Student: The target is a bacterial DUF86 domain-containing protein, with this sequence: MSSKPRKWKFRLRHVLEAIDRIEAYTSGLTVDQMAADRQRLDAVVWNLTVIGEAVRHIPDTVVSSYPEVPWSQMRGIRNRIVHEYDRLDTDIIWNVVQNELPPLIPVLQRILLEAAE

The starting design is an antibody Fv: VH: DVQLQESGPSLVKPSQTLSLTCSVTGDSDDDDLWSWIRKFPGNRLEYMGYVFYEESKNYNPSLKSRISITRDTSKNQYYLDLNSVTTEDTATYYCANTDIRYWGQGTLVTVSA VL: DIVLTQSPATLSVTPGNSVSLSCRASQSVGDLLHWYQQKSHESPRLLIKFASTLVSGIPSRFSGSGSGTDFTLSINSVETEDFGMYFCQQNFKTNPTFGGGTKLEIK

In silico complex, binder last:
Amino acid sequence: MSSKPRKWKFRLRHVLEAIDRIEAYTSGLTVDQMAADRQRLDAVVWNLTVIGEAVRHIPDTVVSSYPEVPWSQMRGIRNRIVHEYDRLDTDIIWNVVQNELPPLIPVLQRILLEAAE
Amino acid sequence: DVQLQESGPSLVKPSQTLSLTCSVTGDSDDDDLWSWIRKFPGNRLEYMGYVFYEESKNYNPSLKSRISITRDTSKNQYYLDLNSVTTEDTATYYCANTDIRYWGQGTLVTVSA
Amino acid sequence: DIVLTQSPATLSVTPGNSVSLSCRASQSVGDLLHWYQQKSHESPRLLIKFASTLVSGIPSRFSGSGSGTDFTLSINSVETEDFGMYFCQQNFKTNPTFGGGTKLEIK
Repeated sequence: MSSKPRKWKFRLRHVLEAIDRIEAYTSGLTVDQMAADRQRLDAVVWNLTVIGEAVRHIPDTVVSSYPEVPWSQMRGIRNRIVHEYDRLDTDIIWNVVQNELPPLIPVLQRILLEAAE
Repeated sequence: DVQLQESGPSLVKPSQTLSLTCSVTGDSDDDDLWSWIRKFPGNRLEYMGYVFYEESKNYNPSLKSRISITRDTSKNQYYLDLNSVTTEDTATYYCANTDIRYWGQGTLVTVSA
Repeated sequence: DIVLTQSPATLSVTPGNSVSLSCRASQSVGDLLHWYQQKSHESPRLLIKFASTLVSGIPSRFSGSGSGTDFTLSINSVETEDFGMYFCQQNFKTNPTFGGGTKLEIK
């Protein structure tokens, strides 16, 4: 049914998959090592935008049911990681990767398990 | 609730393709992930992969060159194809819901000459 | 992949006694560790989710504890219907993995 918000579950799974890829790309590195490898940095940034896009498609009913998730911060990732003139802020990217994404894993997995019940 | 039932051959010859069907009944959600898991002799469980609605897929890396998981929403069925099987693919195969909460009954597939 | 190591492989117990089953992860999985029971000729059944949350309908003699890398499933006063295989499973990564299982059998 076209009005049913059926796509939100796989949007959350896309977020989890993007987090896994970002962790794989950055494991064992420093922020300077990440920033110095342009292909790696671009891959990390792409996956951050995947997260933001996926969250933009989550229905308001789901958002209001799980206020513990930082939905607005996730939706705004693209704007948060870019300075003026579209320059990347590698310190913000690193902070998102190291500190903001890992706590999302158990929260999102819990939401998905509860929704299946 | 959702109910799942595996079907397909119980005996497959080496080098052939193992093909199984998962039939789903009950209150299913179009955005559920449908997974395949197998249990080897000796009780080791292996997650094989899943398919999303519209064929978004994620496969266990150890199987990625041999596995295909597909879906037919019009029949409410999900499929496993495992190519080039050997006797080491002998296992009980289960389909399961996204979060591995609901499992089918399982079907034993033996790979033998 | 995250490797889950269960011990012991086999645990013999007289009904009425209590047991504990161990699951150790090769890296932290937070609380994303779940326990399943599989009796002969049955599908696996979820017992404990998120390390310590008892699933509705599961007897209260089952409990789980731990976080990070070390987890325990406890069965207080084992009953005859509890014999079978027990598996731990993690979904911290999007490719879930299972432990090798512990067989609980009558002593």

How does it sit?

Tutor: The structures are predictions, and every change in binding is a model's assessment of them rather than a measurement. H: and L: mark the antibody's heavy and light chains, each numbered sequentially, and unprefixed residues are the target's. The heavy chain mainly meets Lys7 and a helix carrying Lys9, Phe10, Arg13, His14 and Glu17. The light chain reaches Asp20 and Glu23 and covers the helical stretch from Ile105 to Leu113. Both chains touch the terminal Glu117.

Student: What happens with H:Tyr53Arg, H:Tyr102Arg and L:Asp31Lys together?

Tutor: The mutant ranks far lower, with no reliable pose. Neither tyrosine has a stable contact to lose, but L:Asp31 forms a salt bridge with Arg110, which lysine would probably repel. Adding positive charge near an already basic surface may hurt, though no single change can be blamed.

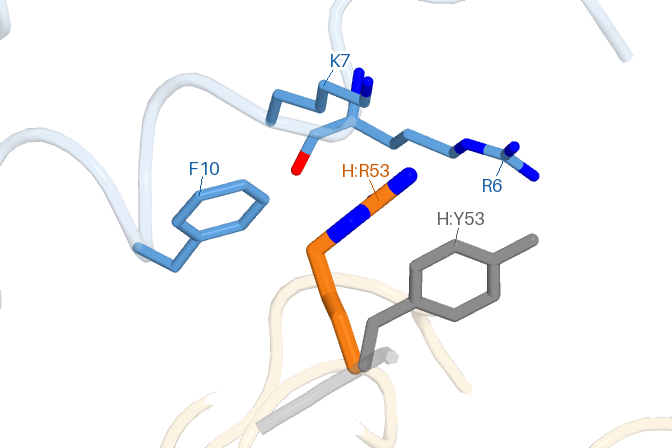
H:Tyr53Arg is overlaid on the earlier pose near Arg6, Lys7 and Phe10, with the old side chain gray, the new one orange and target residues blue. Dashes in these pictures mark polar contacts in a single prediction; some don't hold up in repeat predictions, and the text doesn't count them.

Student: And L:Leu32Pro alone?

Tutor: Computed binding goes down sharply. The leucine rests against Ile105, Pro106 and Gln109, whereas the proline mutant cannot be placed with confidence. Proline has less reach and constrains the backbone, so it may both empty that patch and distort the loop.

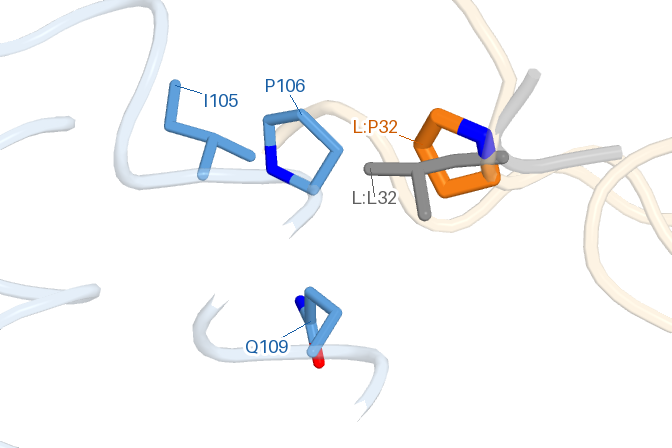
L:Leu32Pro is overlaid on the earlier pose beside Ile105, Pro106 and Gln109.

Student: What about H:Phe52Asn with L:Phe92Tyr?

Tutor: That pair ranks higher and becomes the working design. H:Phe52 lies against Phe10, Arg13 and His14, while the asparagine hydrogen-bonds to Glu17, plausibly suiting these largely polar surroundings. L:Tyr92 keeps the contact with Ile105. Elsewhere, H:Tyr102 gains a hydrogen bond to the Ala116 backbone and H:Asp31 leaves Arg6. The two changes share the credit.

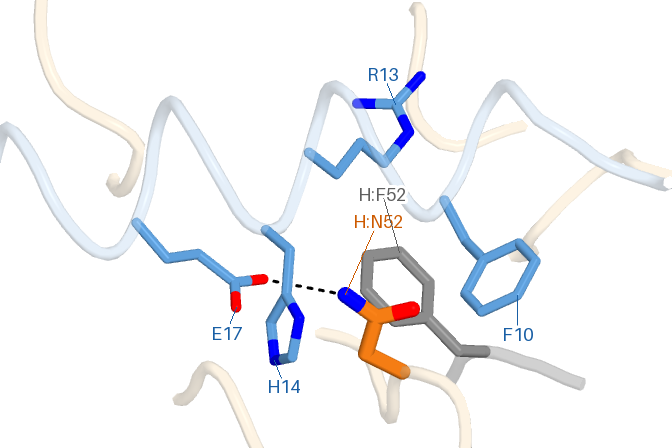
H:Phe52Asn is shown with Phe10, Arg13, His14 and Glu17.

Student: How do H:Asn58Gln, L:Phe50Val and L:Asn91Asp fare?

Tutor: They underperform badly in silico, leaving the pose uncertain. H:Asn58 only grazes Glu17, but L:Phe50 covers Gln109, Arg110 and Leu113, and L:Asn91 hydrogen-bonds to Gln109 through backbone and side chain. Valine offers less surface and aspartate lacks the amide donor, so either could contribute.

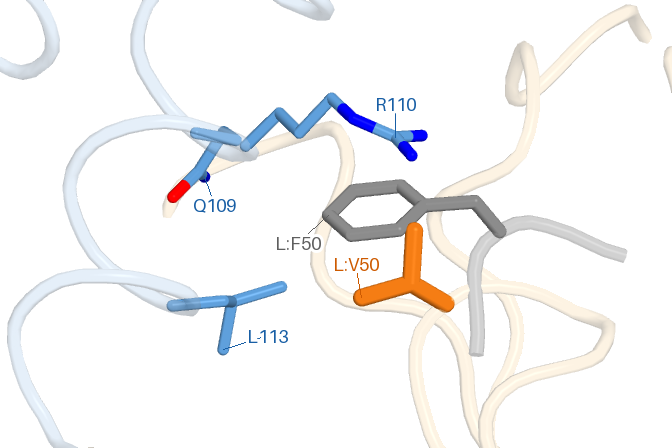
L:Phe50Val is shown with Gln109, Arg110 and Leu113.

Student: Could L:Thr94Arg pair with the acidic residues nearby?

Tutor: It is expected to reduce affinity greatly, although it does form a salt bridge with Asp20. Threonine nestles against Leu16, Glu17 and Asp20, making two hydrogen bonds to Asp20, one from its backbone. Arginine loses those and the Leu16 contact. H:Asn52 also releases Glu17, and H:Asp31 releases Lys7 and Trp8. I infer that close fit matters more here than opposite charge.

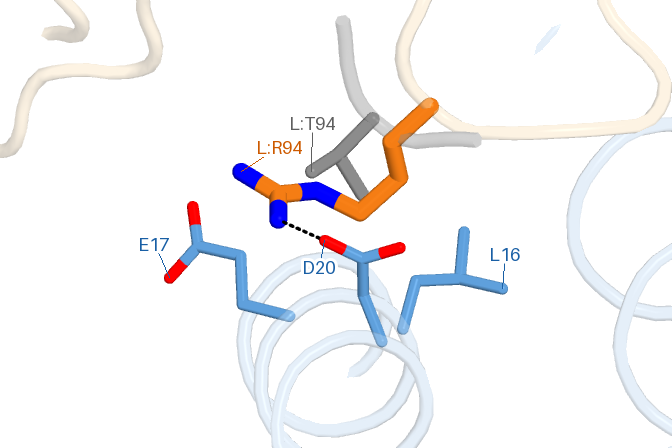
L:Thr94Arg is shown with Leu16, Glu17 and Asp20.

Student: What does H:Glu54Asp do?

Tutor: Computed binding goes up, and the change is carried forward. The glutamate has no lasting contact, but aspartate sits against Phe10 and hydrogen-bonds to His14. Being one carbon shorter probably positions its carboxylate better. H:Asp31 also gains a backbone hydrogen bond to Arg13, and L:Lys93 touches Asp20, while H:Thr98, H:Asp99 and H:Tyr102 each shed a contact.

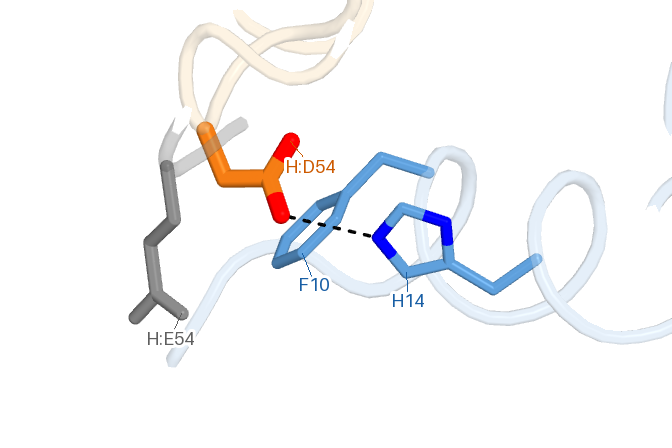
H:Glu54Asp is shown with Phe10 and His14, the old binder overlaid on the new pose.

Student: Suppose H:Asp99Leu, L:Lys49Tyr and L:Thr94Arg are combined?

Tutor: That ranks far below the working design. H:Leu99 settles against Leu113, which the aspartate only brushes. L:Tyr49 replaces a salt bridge to Glu117 with a hydrogen bond and loses Leu113. L:Arg94 again trades threonine's hydrogen bonds for a salt bridge to Asp20. Since that change is costly alone, the other two are hard to judge.

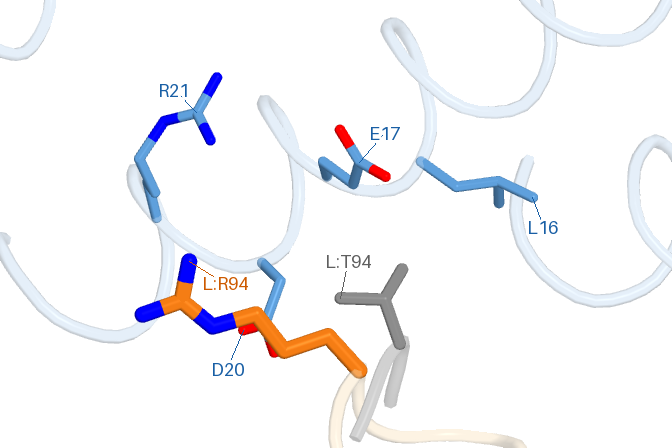
L:Thr94Arg is shown with Leu16, Glu17, Asp20 and Arg21.

Student: And H:Arg101Lys with L:Thr94Asp?

Tutor: A large drop in affinity is predicted. H:Arg101 rests on Glu117, whereas lysine hardly reaches it or Ala116. L:Asp94 hydrogen-bonds to the Glu17 backbone, but abandons Leu16 and Asp20 and brings its negative charge close to Glu17's. H:Asn52 and H:Asp54 also leave Phe10. Neither change is isolated, but losing threonine's fit would be consistent with the arginine result.

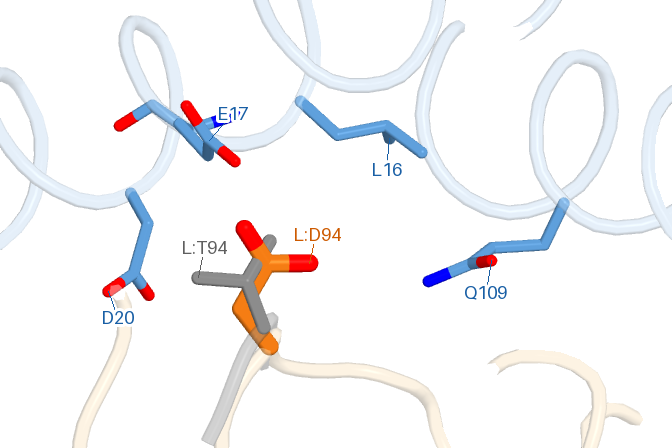
L:Thr94Asp is shown with Leu16, Glu17, Asp20 and Gln109.

Student: What of H:Asp32Asn, H:Leu33Ala and L:Lys93Arg?

Tutor: Computed binding stays about level, and the working design is unchanged. H:Asn32 gives up the salt bridge to Lys9, and H:Ala33 still touches Arg13. L:Arg93 forms salt bridges with both Asp20 and Glu23, where lysine pairs only with Glu23. Gains and losses may cancel.

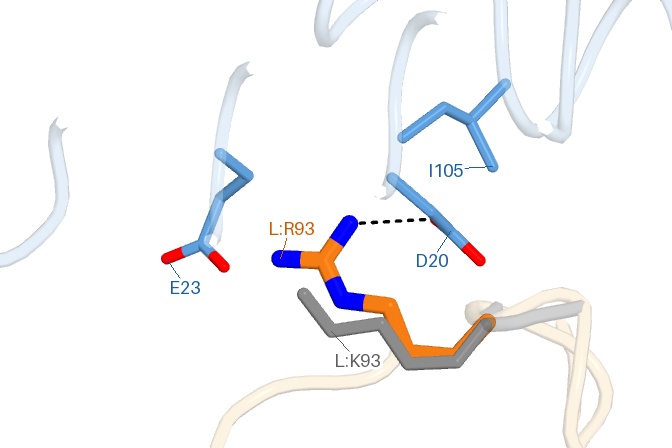
L:Lys93Arg is shown with Asp20, Glu23 and Ile105.

Student: How does H:Asp29Ile compare?

Tutor: It ranks lower. In the working design, the aspartate forms a salt bridge with Lys9, while isoleucine finds no regular partner. The loop's contacts shift toward Arg6, and H:Asp31 loses Lys7 and its hydrogen bonds to the Trp8 and Lys9 backbone. The acid probably helps hold this loop against the basic patch.

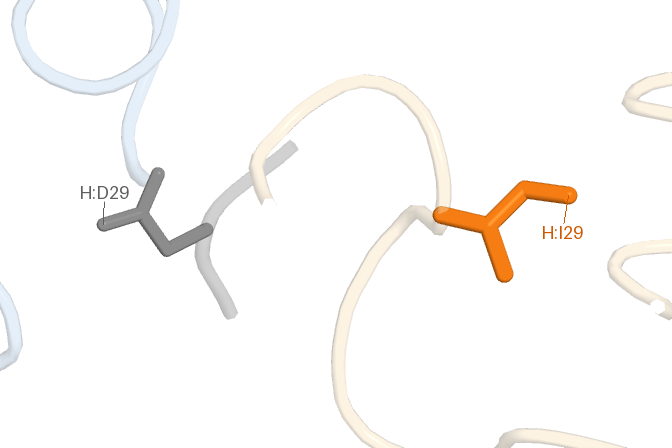
H:Asp29Ile is shown with the old binder overlaid on the new pose and no target residue near enough to draw.

Student: What about H:Asn52Phe, H:Lys57Gln and L:Tyr92Leu?

Tutor: In silico, the mutant underperforms by a wide margin. The restored H:Phe52 touches Phe10, Arg13, His14 and Glu17, but cannot make asparagine's hydrogen bonds, now to both Arg13 and Glu17. L:Leu92 still meets Ile105, and H:57 has no stable contact either way. This supports the earlier H:Asn52 and L:Tyr92 pairing without separating its members.

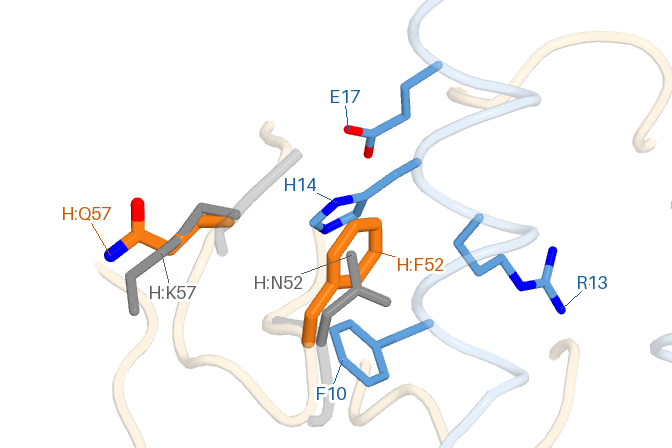
H:Asn52Phe and H:Lys57Gln are shown with Phe10, Arg13, His14 and Glu17.

Student: And H:Asn58Ile, L:Asp31Tyr and L:Phe50Gln?

Tutor: Computed binding falls steeply, and no convincing pose emerges. The original residues supply, respectively, a contact with Glu17, a salt bridge to Arg110, and an aromatic cover over Gln109, Arg110 and Leu113. Removing two partners of Arg110 at once is a plausible cause, though unproven.

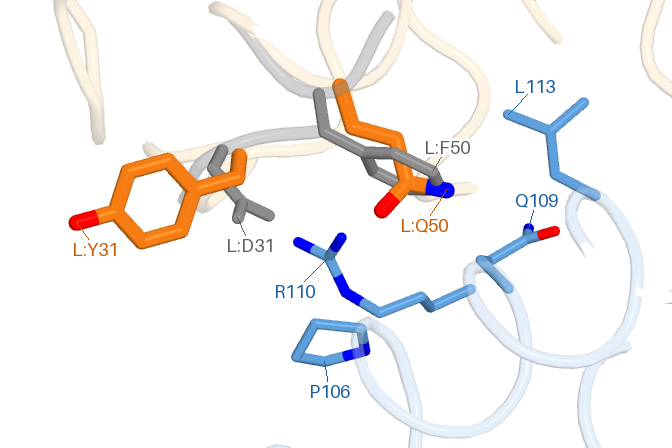
L:Phe50Gln and L:Asp31Tyr are overlaid on the earlier pose near Pro106, Gln109, Arg110 and Leu113.

Student: What follows from H:Asp32Asn, H:Arg101Gln and L:Thr53Glu?

Tutor: They are expected to enhance affinity, and all three enter the working design. H:Asn32 holds Lys9 by a hydrogen bond instead of a salt bridge. H:Gln101 lies against Leu113 rather than Glu117. L:Glu53 adds a salt bridge to Arg110, where threonine has no steady contact. H:Leu33, H:Asn52 and H:Thr98 also gain contacts with Phe10, His14 and Arg13, respectively, while H:Asp31 loses its bond to Arg13. This mutant cannot show which change matters most.

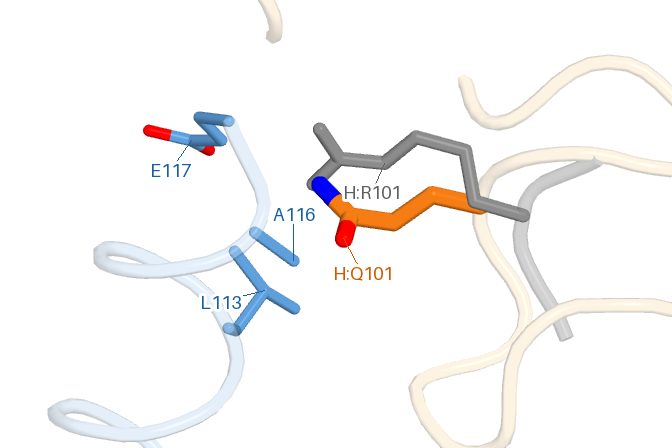
H:Arg101Gln is shown with Leu113, Ala116 and Glu117.

Student: What if H:Gln101Glu is added?

Tutor: It underperforms the working design in silico. Glutamate keeps the Leu113 contact but puts a negative charge near Glu117. The two side chains are nearly the same shape, so repulsion is the likely reason, despite a new backbone hydrogen bond from H:Asp30 to Lys7.

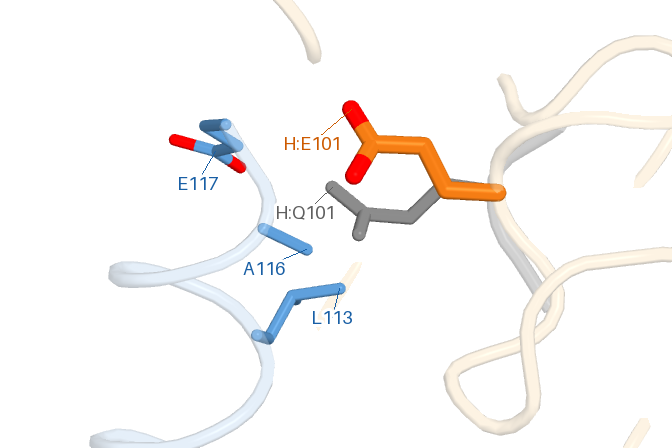
H:Gln101Glu is shown with Leu113, Ala116 and Glu117.

Student: And L:Glu53Tyr?

Tutor: Computed binding goes down. The salt bridge to Arg110 disappears, and tyrosine makes no lasting contact in its place. That suggests the glutamate contributes in its own right.

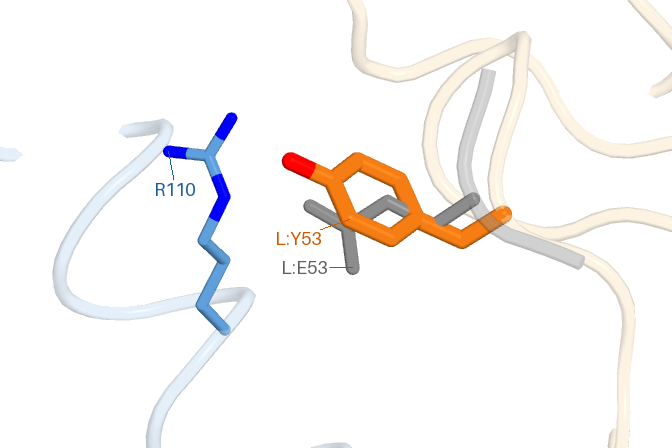
L:Glu53Tyr is shown with Arg110.

Student: Which design comes out best overall?

Tutor: The one carrying H:Asp32Asn, H:Phe52Asn, H:Glu54Asp, H:Arg101Gln, L:Thr53Glu and L:Phe92Tyr. It ranks far above the start and has a confidently predicted interface. Its sequences are: VH: DVQLQESGPSLVKPSQTLSLTCSVTGDSDDDNLWSWIRKFPGNRLEYMGYVNYDESKNYNPSLKSRISITRDTSKNQYYLDLNSVTTEDTATYYCANTDIQYWGQGTLVTVSA VL: DIVLTQSPATLSVTPGNSVSLSCRASQSVGDLLHWYQQKSHESPRLLIKFASELVSGIPSRFSGSGSGTDFTLSINSVETEDFGMYFCQQNYKTNPTFGGGTKLEIK

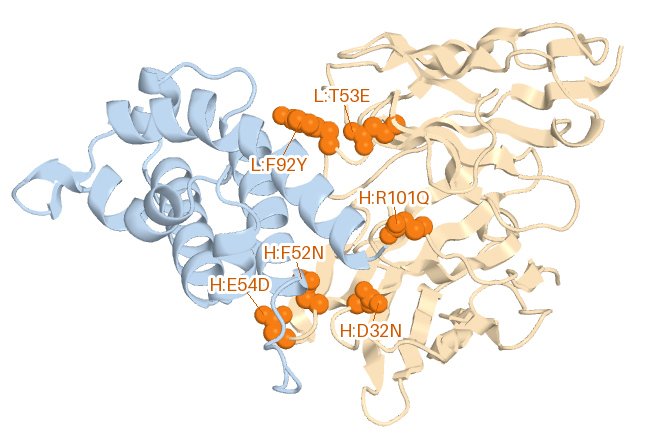
The whole final complex shows the target pale blue, the binder pale orange and side chains that differ from the start as orange spheres.

Student: So what does this target want from a binder?

Tutor: The predictions favor acids facing its basic residues: H:Asp29 at Lys9, and L:Glu53 alongside L:Asp31 at Arg110. They favor short polar side chains around His14, Glu17 and Asp20, namely H:Asp54, H:Asn52 and especially L:Thr94. Over the helix from Ile105 to Leu113, they favor the hydrophobic packing of L:Leu32, L:Phe50 and L:Tyr92, with L:Asn91 bonding to Gln109 and neutral H:Gln101 on Leu113. The evidence for H:52, L:31, L:50, L:91 and L:92 comes only from combined changes, so it is weaker.

Avoid proline at L:32, an acid at H:101 beside Glu117, and hydrophobic replacements for the acids at H:29 and L:53. Avoid charged replacements for L:Thr94 too, since even a new salt bridge there is not predicted to make up for the lost packing and hydrogen bonds.